Scientist: The surface this binder covers belongs to a GAF domain-containing protein from Vibrio. It takes in a short helix, nearby loops and the ends of strands. The binder is a helical minibinder of 94 residues.

Target: MSENFASFERTQKELKCAVGFKLLTIMCLTSNQACRCYTSDANHYPVSGVKPLEFDDWHQQVVVMATPFVCNERALLDKHLKDSTLFEKLQLGSAINLPVMFQDEVIGTINLLDEEGAYLSIDLPNAMEVAQQVAPDLMAFRRALEK

Starting binder: MDERSKRLAKEVKELEKEAKEYEGSKYAELMAELVKEAKELLKEIEKKLKELEKLESKGKKEKKLKKEIEELKKETAIKKRMVKMYILKYLQNQ

How do they fit together?

Colleague: The structures, and every effect we discuss, are computational predictions rather than measurements. The binder's third helix runs across the target's F55, H59, V64 and M65 and reaches the acidic D104 and E105, while its first helix also meets D104. Each mutant is compared with the working design, the best one so far.

Scientist: What does R81L+L88F do to the binder?

Colleague: Predicted affinity falls sharply, and the mutant has no reliable docking position. Binder R81 normally hydrogen-bonds to the backbone of target V63, V64 and D104, which a leucine side chain cannot do. Binder L88 rests against target S31 and F55, where a ring might crowd. Either mutation could be responsible.

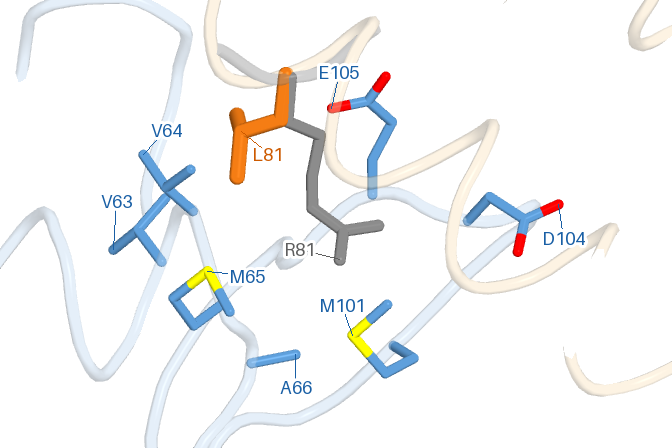
R81L overlaid on the earlier pose near target V63, V64, D104 and E105, with the old side chain gray, the new one orange and target residues blue. Throughout, dashed lines are the polar contacts of just the one model drawn; some don't hold up in repeat predictions, and the text doesn't count them.

Scientist: And M85F?

Colleague: It is predicted to improve binding, so it enters the working design. The methionine touches target H59 and V64; the phenylalanine keeps those and adds F55 and Q60. A broad, flat ring probably covers this partly aromatic patch more fully. Elsewhere, binder K89 gains a hydrogen bond to the backbone of target F55, while binder K84 loses its salt bridge to target E105 and binder E11 comes near that same acid.

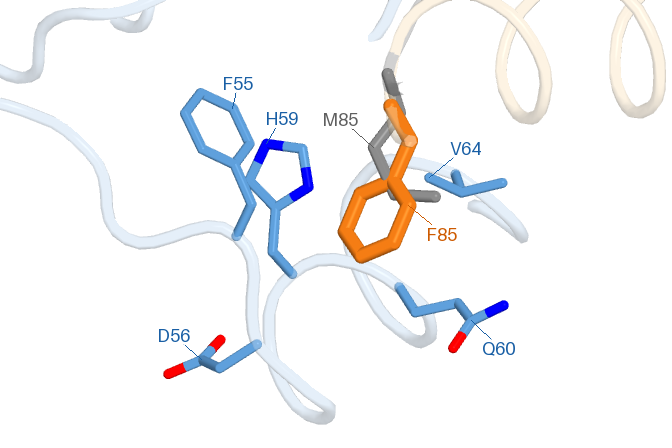
M85F beside target F55, H59, Q60 and V64.

Scientist: What happens with K80H+K89A?

Colleague: Predicted affinity drops steeply, with no dependable placement on the target. Binder K80 forms a salt bridge with target E105, which a shorter, mostly neutral histidine is unlikely to keep. Binder K89 lies against target F55 and bonds to its backbone, probably beyond alanine's reach. The two losses cannot be separated.

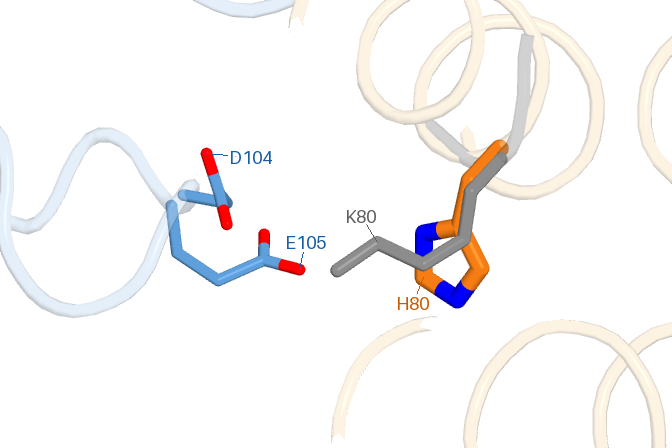
K80H overlaid on the earlier pose, near target D104 and E105.

Scientist: How does L8V fare?

Colleague: This mutation is predicted to impair binding severely. Binder L8 leans on target D104, and valine makes no lasting contact. Binder R4 and R7 also lose their salt bridges to D104, and R7 leaves target Q103. Valine is shorter and less comfortable in a helix, so it may unsettle the segment that presents those arginines.

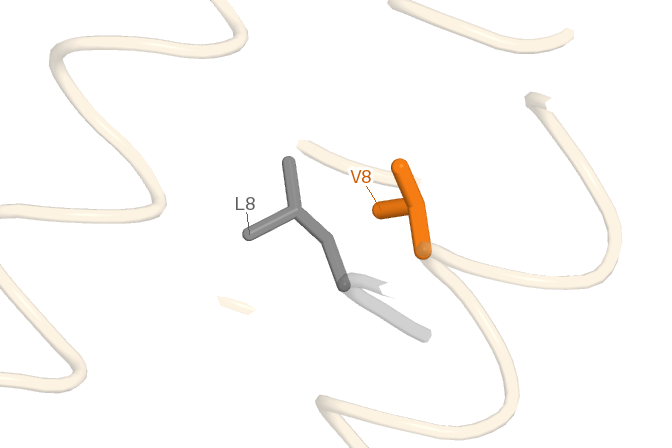
L8V, with the old binder overlaid on the new pose and no target residue within drawing range.

Scientist: What about L30I+I45T?

Colleague: Predicted affinity holds about level, and the working design stays as it is. Both positions are in the binder's second helix, and neither engages the target before or after, which may be why the pair is tolerated.

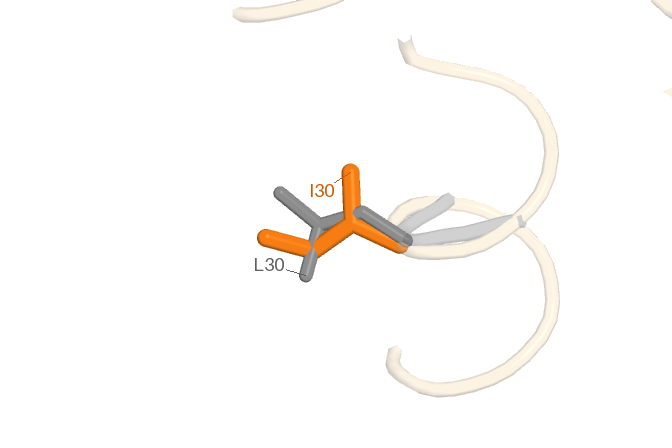
L30I, with no target residue near enough to draw.

Scientist: And if E11 becomes threonine, E11T?

Colleague: There is essentially no change in predicted affinity, so E11 stays. That binder glutamate sits close to target E105, negative beside negative, and threonine ends the encounter without forming a contact of its own. The repulsion seems to cost little, perhaps because water screens it.

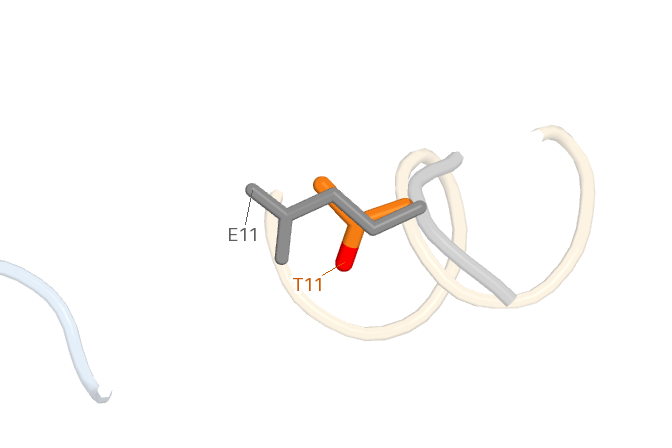
E11T, shown with no target residue in range.

Scientist: What does F85L do?

Colleague: Predicted affinity falls a long way. Leucine still touches target F55 and V64 but gives up H59 and Q60. Binder M82 loses target V64, and binder K89 and Q92 lose their hydrogen bonds to the target backbone, although the K84 salt bridge returns. Being hydrophobic is apparently not enough: phenylalanine and methionine both reach H59, and the shorter leucine does not.

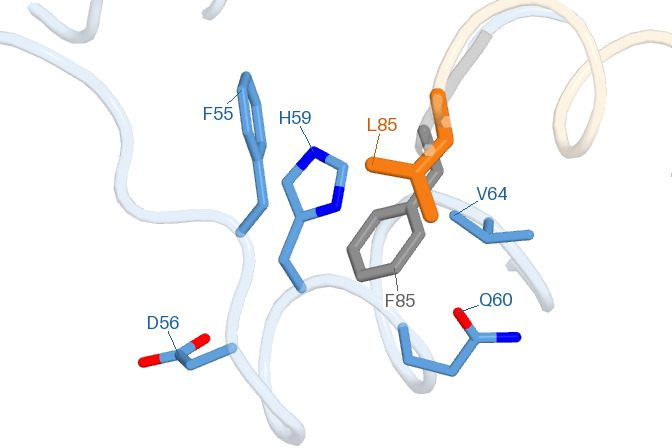
F85L among target F55, H59, Q60 and V64.

Scientist: And F85R?

Colleague: It is predicted to impair binding greatly, leaving no trustworthy model of the complex. Arginine has length, but it puts a water-loving charge where the ring lies against target F55 and V64. The position seems to need both reach and nonpolar character, and F85 stays.

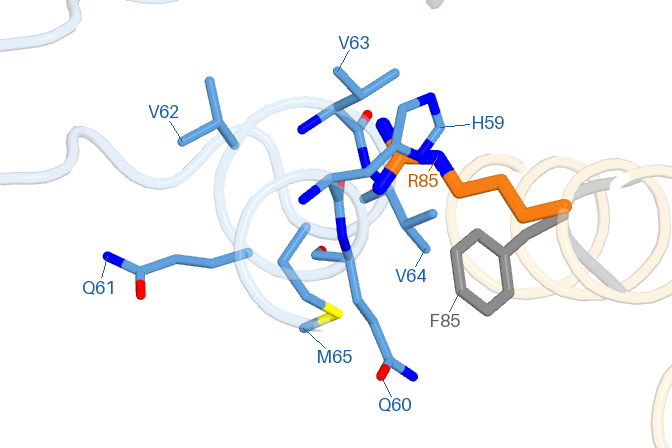
F85R overlaid on the earlier pose, beside target H59, Q60, V63 and V64.

Scientist: How about R7Q, in the first helix?

Colleague: The result is a large fall in predicted affinity. Binder R7 touches target Q103 and pairs with D104; the shorter, neutral glutamine holds neither. Binder L8 and A77 also come off D104. Binder R4 now leans on D104 and Q92 gains a hydrogen bond to target F55, without making up the loss. The charge pair probably helps anchor this end of the binder.

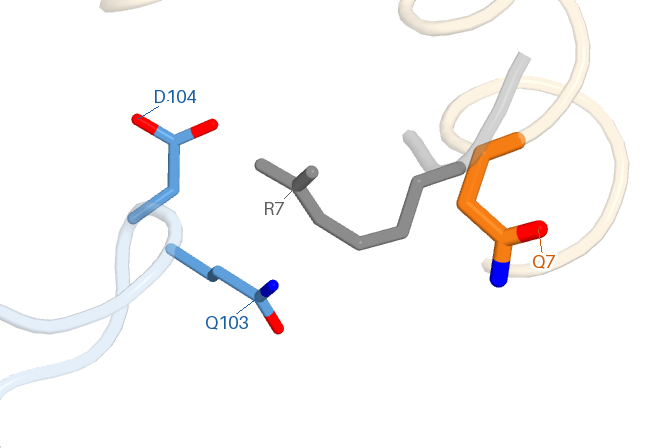
R7Q next to target Q103 and D104.

Scientist: What comes of R4P+K80Q?

Colleague: Predicted affinity falls heavily, and the binder sits differently on the target. Binder R4 loses its salt bridge to target D104, K80 loses its bridge to E105, and neither replacement keeps hold of the target. Proline may also distort the first helix. How the damage divides between the mutations is unclear.

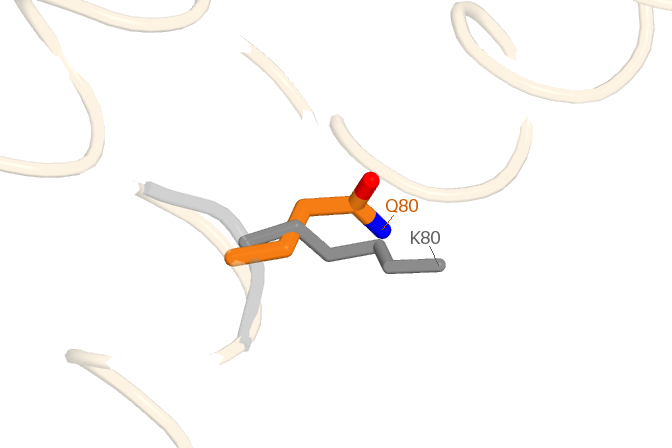
K80Q, with the old binder overlaid on the new pose and no target residue close enough to draw.

Scientist: And Q92L?

Colleague: Modelled binding is about the same, so it is not carried forward. Binder Q92 hydrogen-bonds to the backbone of target L53 and touches F55. Leucine keeps only the F55 contact, while binder K84 regains its bridge to target E105. The hydrogen bond may be dispensable, or its loss may be offset.

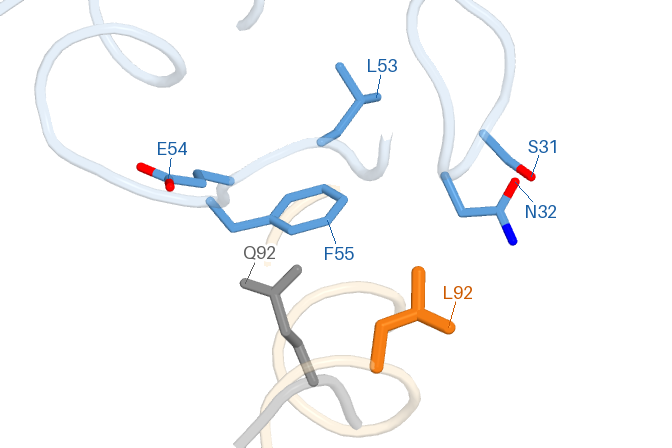
Q92L near target L53, E54 and F55.

Scientist: What does R81E+L88Y give?

Colleague: A steep decline in predicted affinity, and no convincing bound arrangement. Glutamate cannot donate the hydrogen bonds that binder R81 gives the target backbone, and it brings negative charge toward target D104 and E105. Tyrosine adds bulk where binder L88 meets target S31 and F55. As with R81L+L88F, both positions change, so neither takes the blame alone.

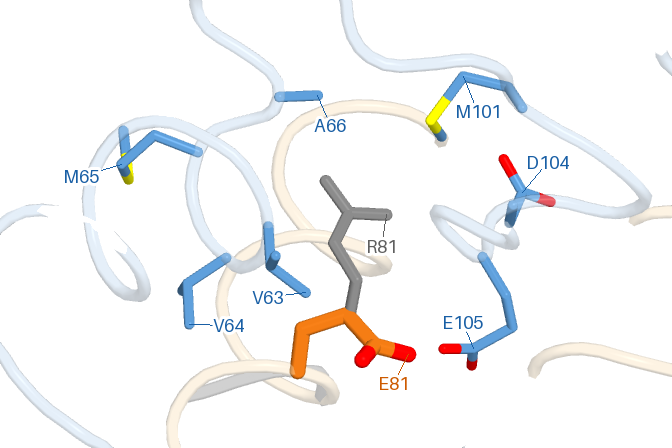
R81E overlaid on the earlier pose, near target V63, V64, D104 and E105.

Scientist: How does M82L compare?

Colleague: It leaves predicted affinity nearly unchanged, and the working design keeps methionine. Either side chain rests against target V64. Unlike position 85, this one seems content with either of these hydrophobic shapes.

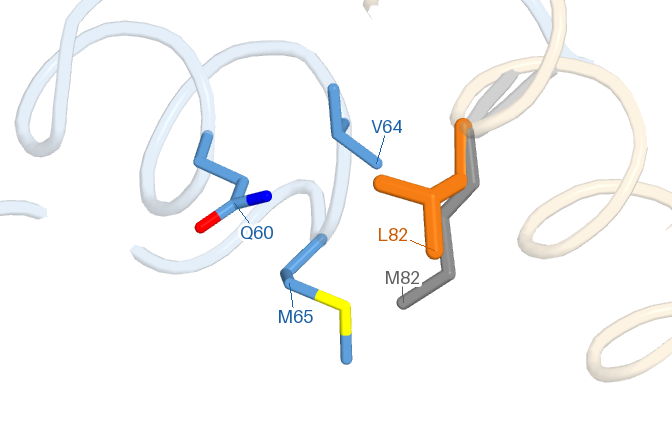
M82L beside target Q60, V64 and M65.

Scientist: What about L88V+K89L?

Colleague: The pair is predicted to impair binding badly, and the binder's position becomes uncertain. Both original residues touch target F55. Valine may be too short to span target S31 and F55 as L88 does, and leucine lacks the amine that lets K89 bond to the target backbone. Either or both could matter.

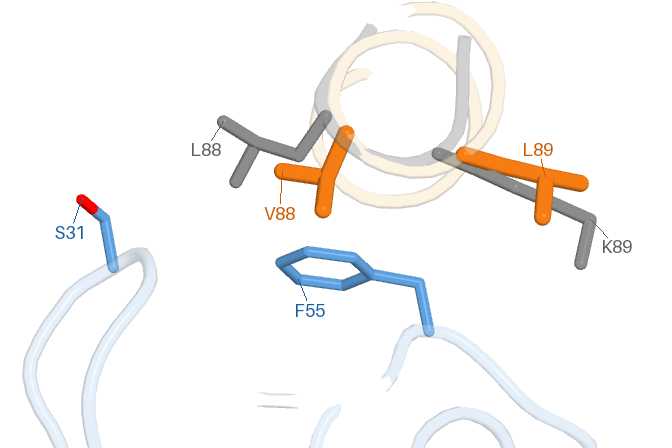
L88V+K89L overlaid on the earlier pose, with target S31 and F55.

Scientist: And R4N+I78L?

Colleague: Predicted affinity falls substantially. Asparagine only grazes target D104, where binder R4 makes a salt bridge. Leucine at 78 keeps target M65 and adds V64, and binder Q92 gains a hydrogen bond to target F55. However, binder L8 leaves D104 and R81 loses its bond to target V63. The lost charge is a plausible cause, but leucine might also shift the third helix.

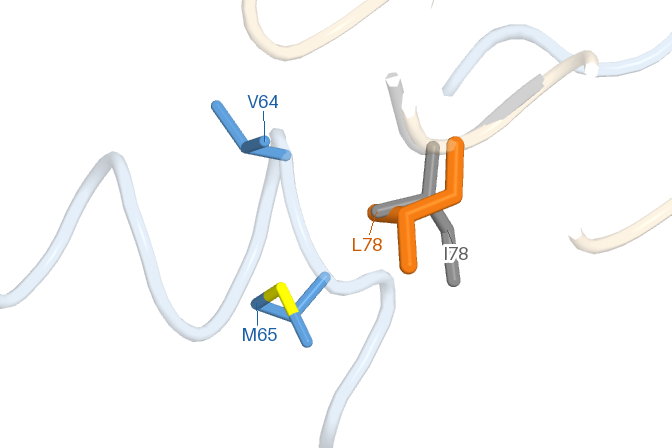
I78L against target V64 and M65.

Scientist: What does L34N+K73Q do?

Colleague: Predicted affinity rises, and both mutations join the working design. Binder position 34 is in the second helix and 73 in the third, and neither has a stable target contact before or after. Binder K84 regains its salt bridge with target E105, but that also happens with F85L and Q92L, which bring no predicted gain. The contacts do not really explain this result, and neither mutation can be credited alone.

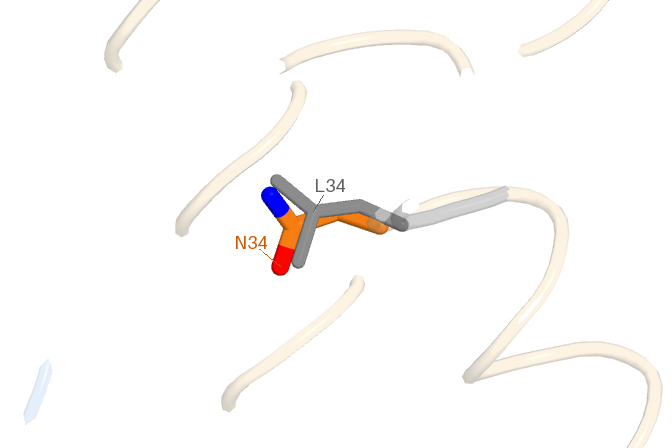
L34N, with no target residue close enough to show.

Scientist: How does A77F+R81L fare?

Colleague: Predicted affinity plunges, and no credible docking emerges. Binder A77 sits against target D104, where a large ring may not fit, and leucine again removes R81's hydrogen bonds to the target backbone. Every mutant that replaces R81 fares very poorly, which suggests it matters, though each carries a second mutation.

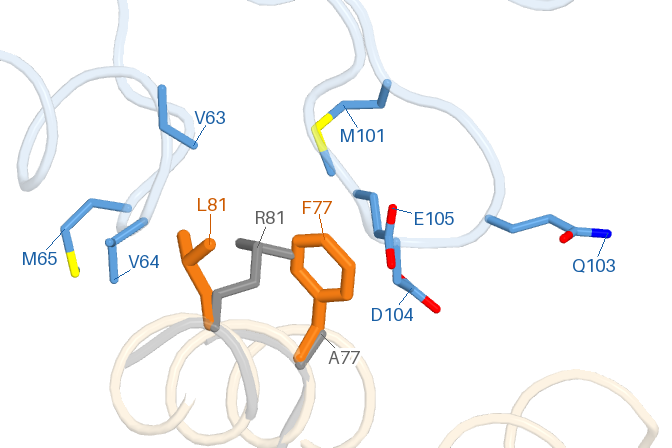
A77F+R81L overlaid on the earlier pose, near target V63, V64, D104 and E105.

Scientist: Which design comes out best overall?

Colleague: The one carrying L34N+K73Q+M85F. Its predicted affinity is far above the starting binder's, and its interface is modelled with confidence.

Final binder: MDERSKRLAKEVKELEKEAKEYEGSKYAELMAENVKEAKELLKEIEKKLKELEKLESKGKKEKKLKKEIEELQKETAIKKRMVKFYILKYLQNQ

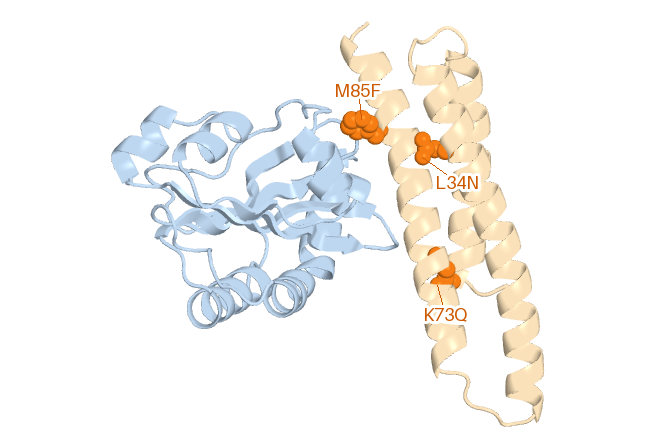
The whole final complex, with the target pale blue, the binder pale orange and side chains that differ from the start as orange spheres.

Scientist: So what does this target want from a binder?

Colleague: The predictions favor a large nonpolar side chain at binder position 85, with phenylalanine the best of those tried, spread over target F55, H59, Q60 and V64. They also favor arginine at 7 to pair with target D104, and leucine at 8 beside it. Those preferences rest on single mutations.

Less directly, from paired mutations, they favor keeping R81 for the target backbone around V63, V64 and D104, positive charges at 4 and 80 for the acidic patch, a small residue at 77, and L88 and K89 against target F55. Position 82 accepts methionine or leucine, and 11 and 92 tolerate the replacements tried. The predictions argue against a shorter or charged side chain at 85, valine at 8, and stripping away the positive charges that face target D104 and E105.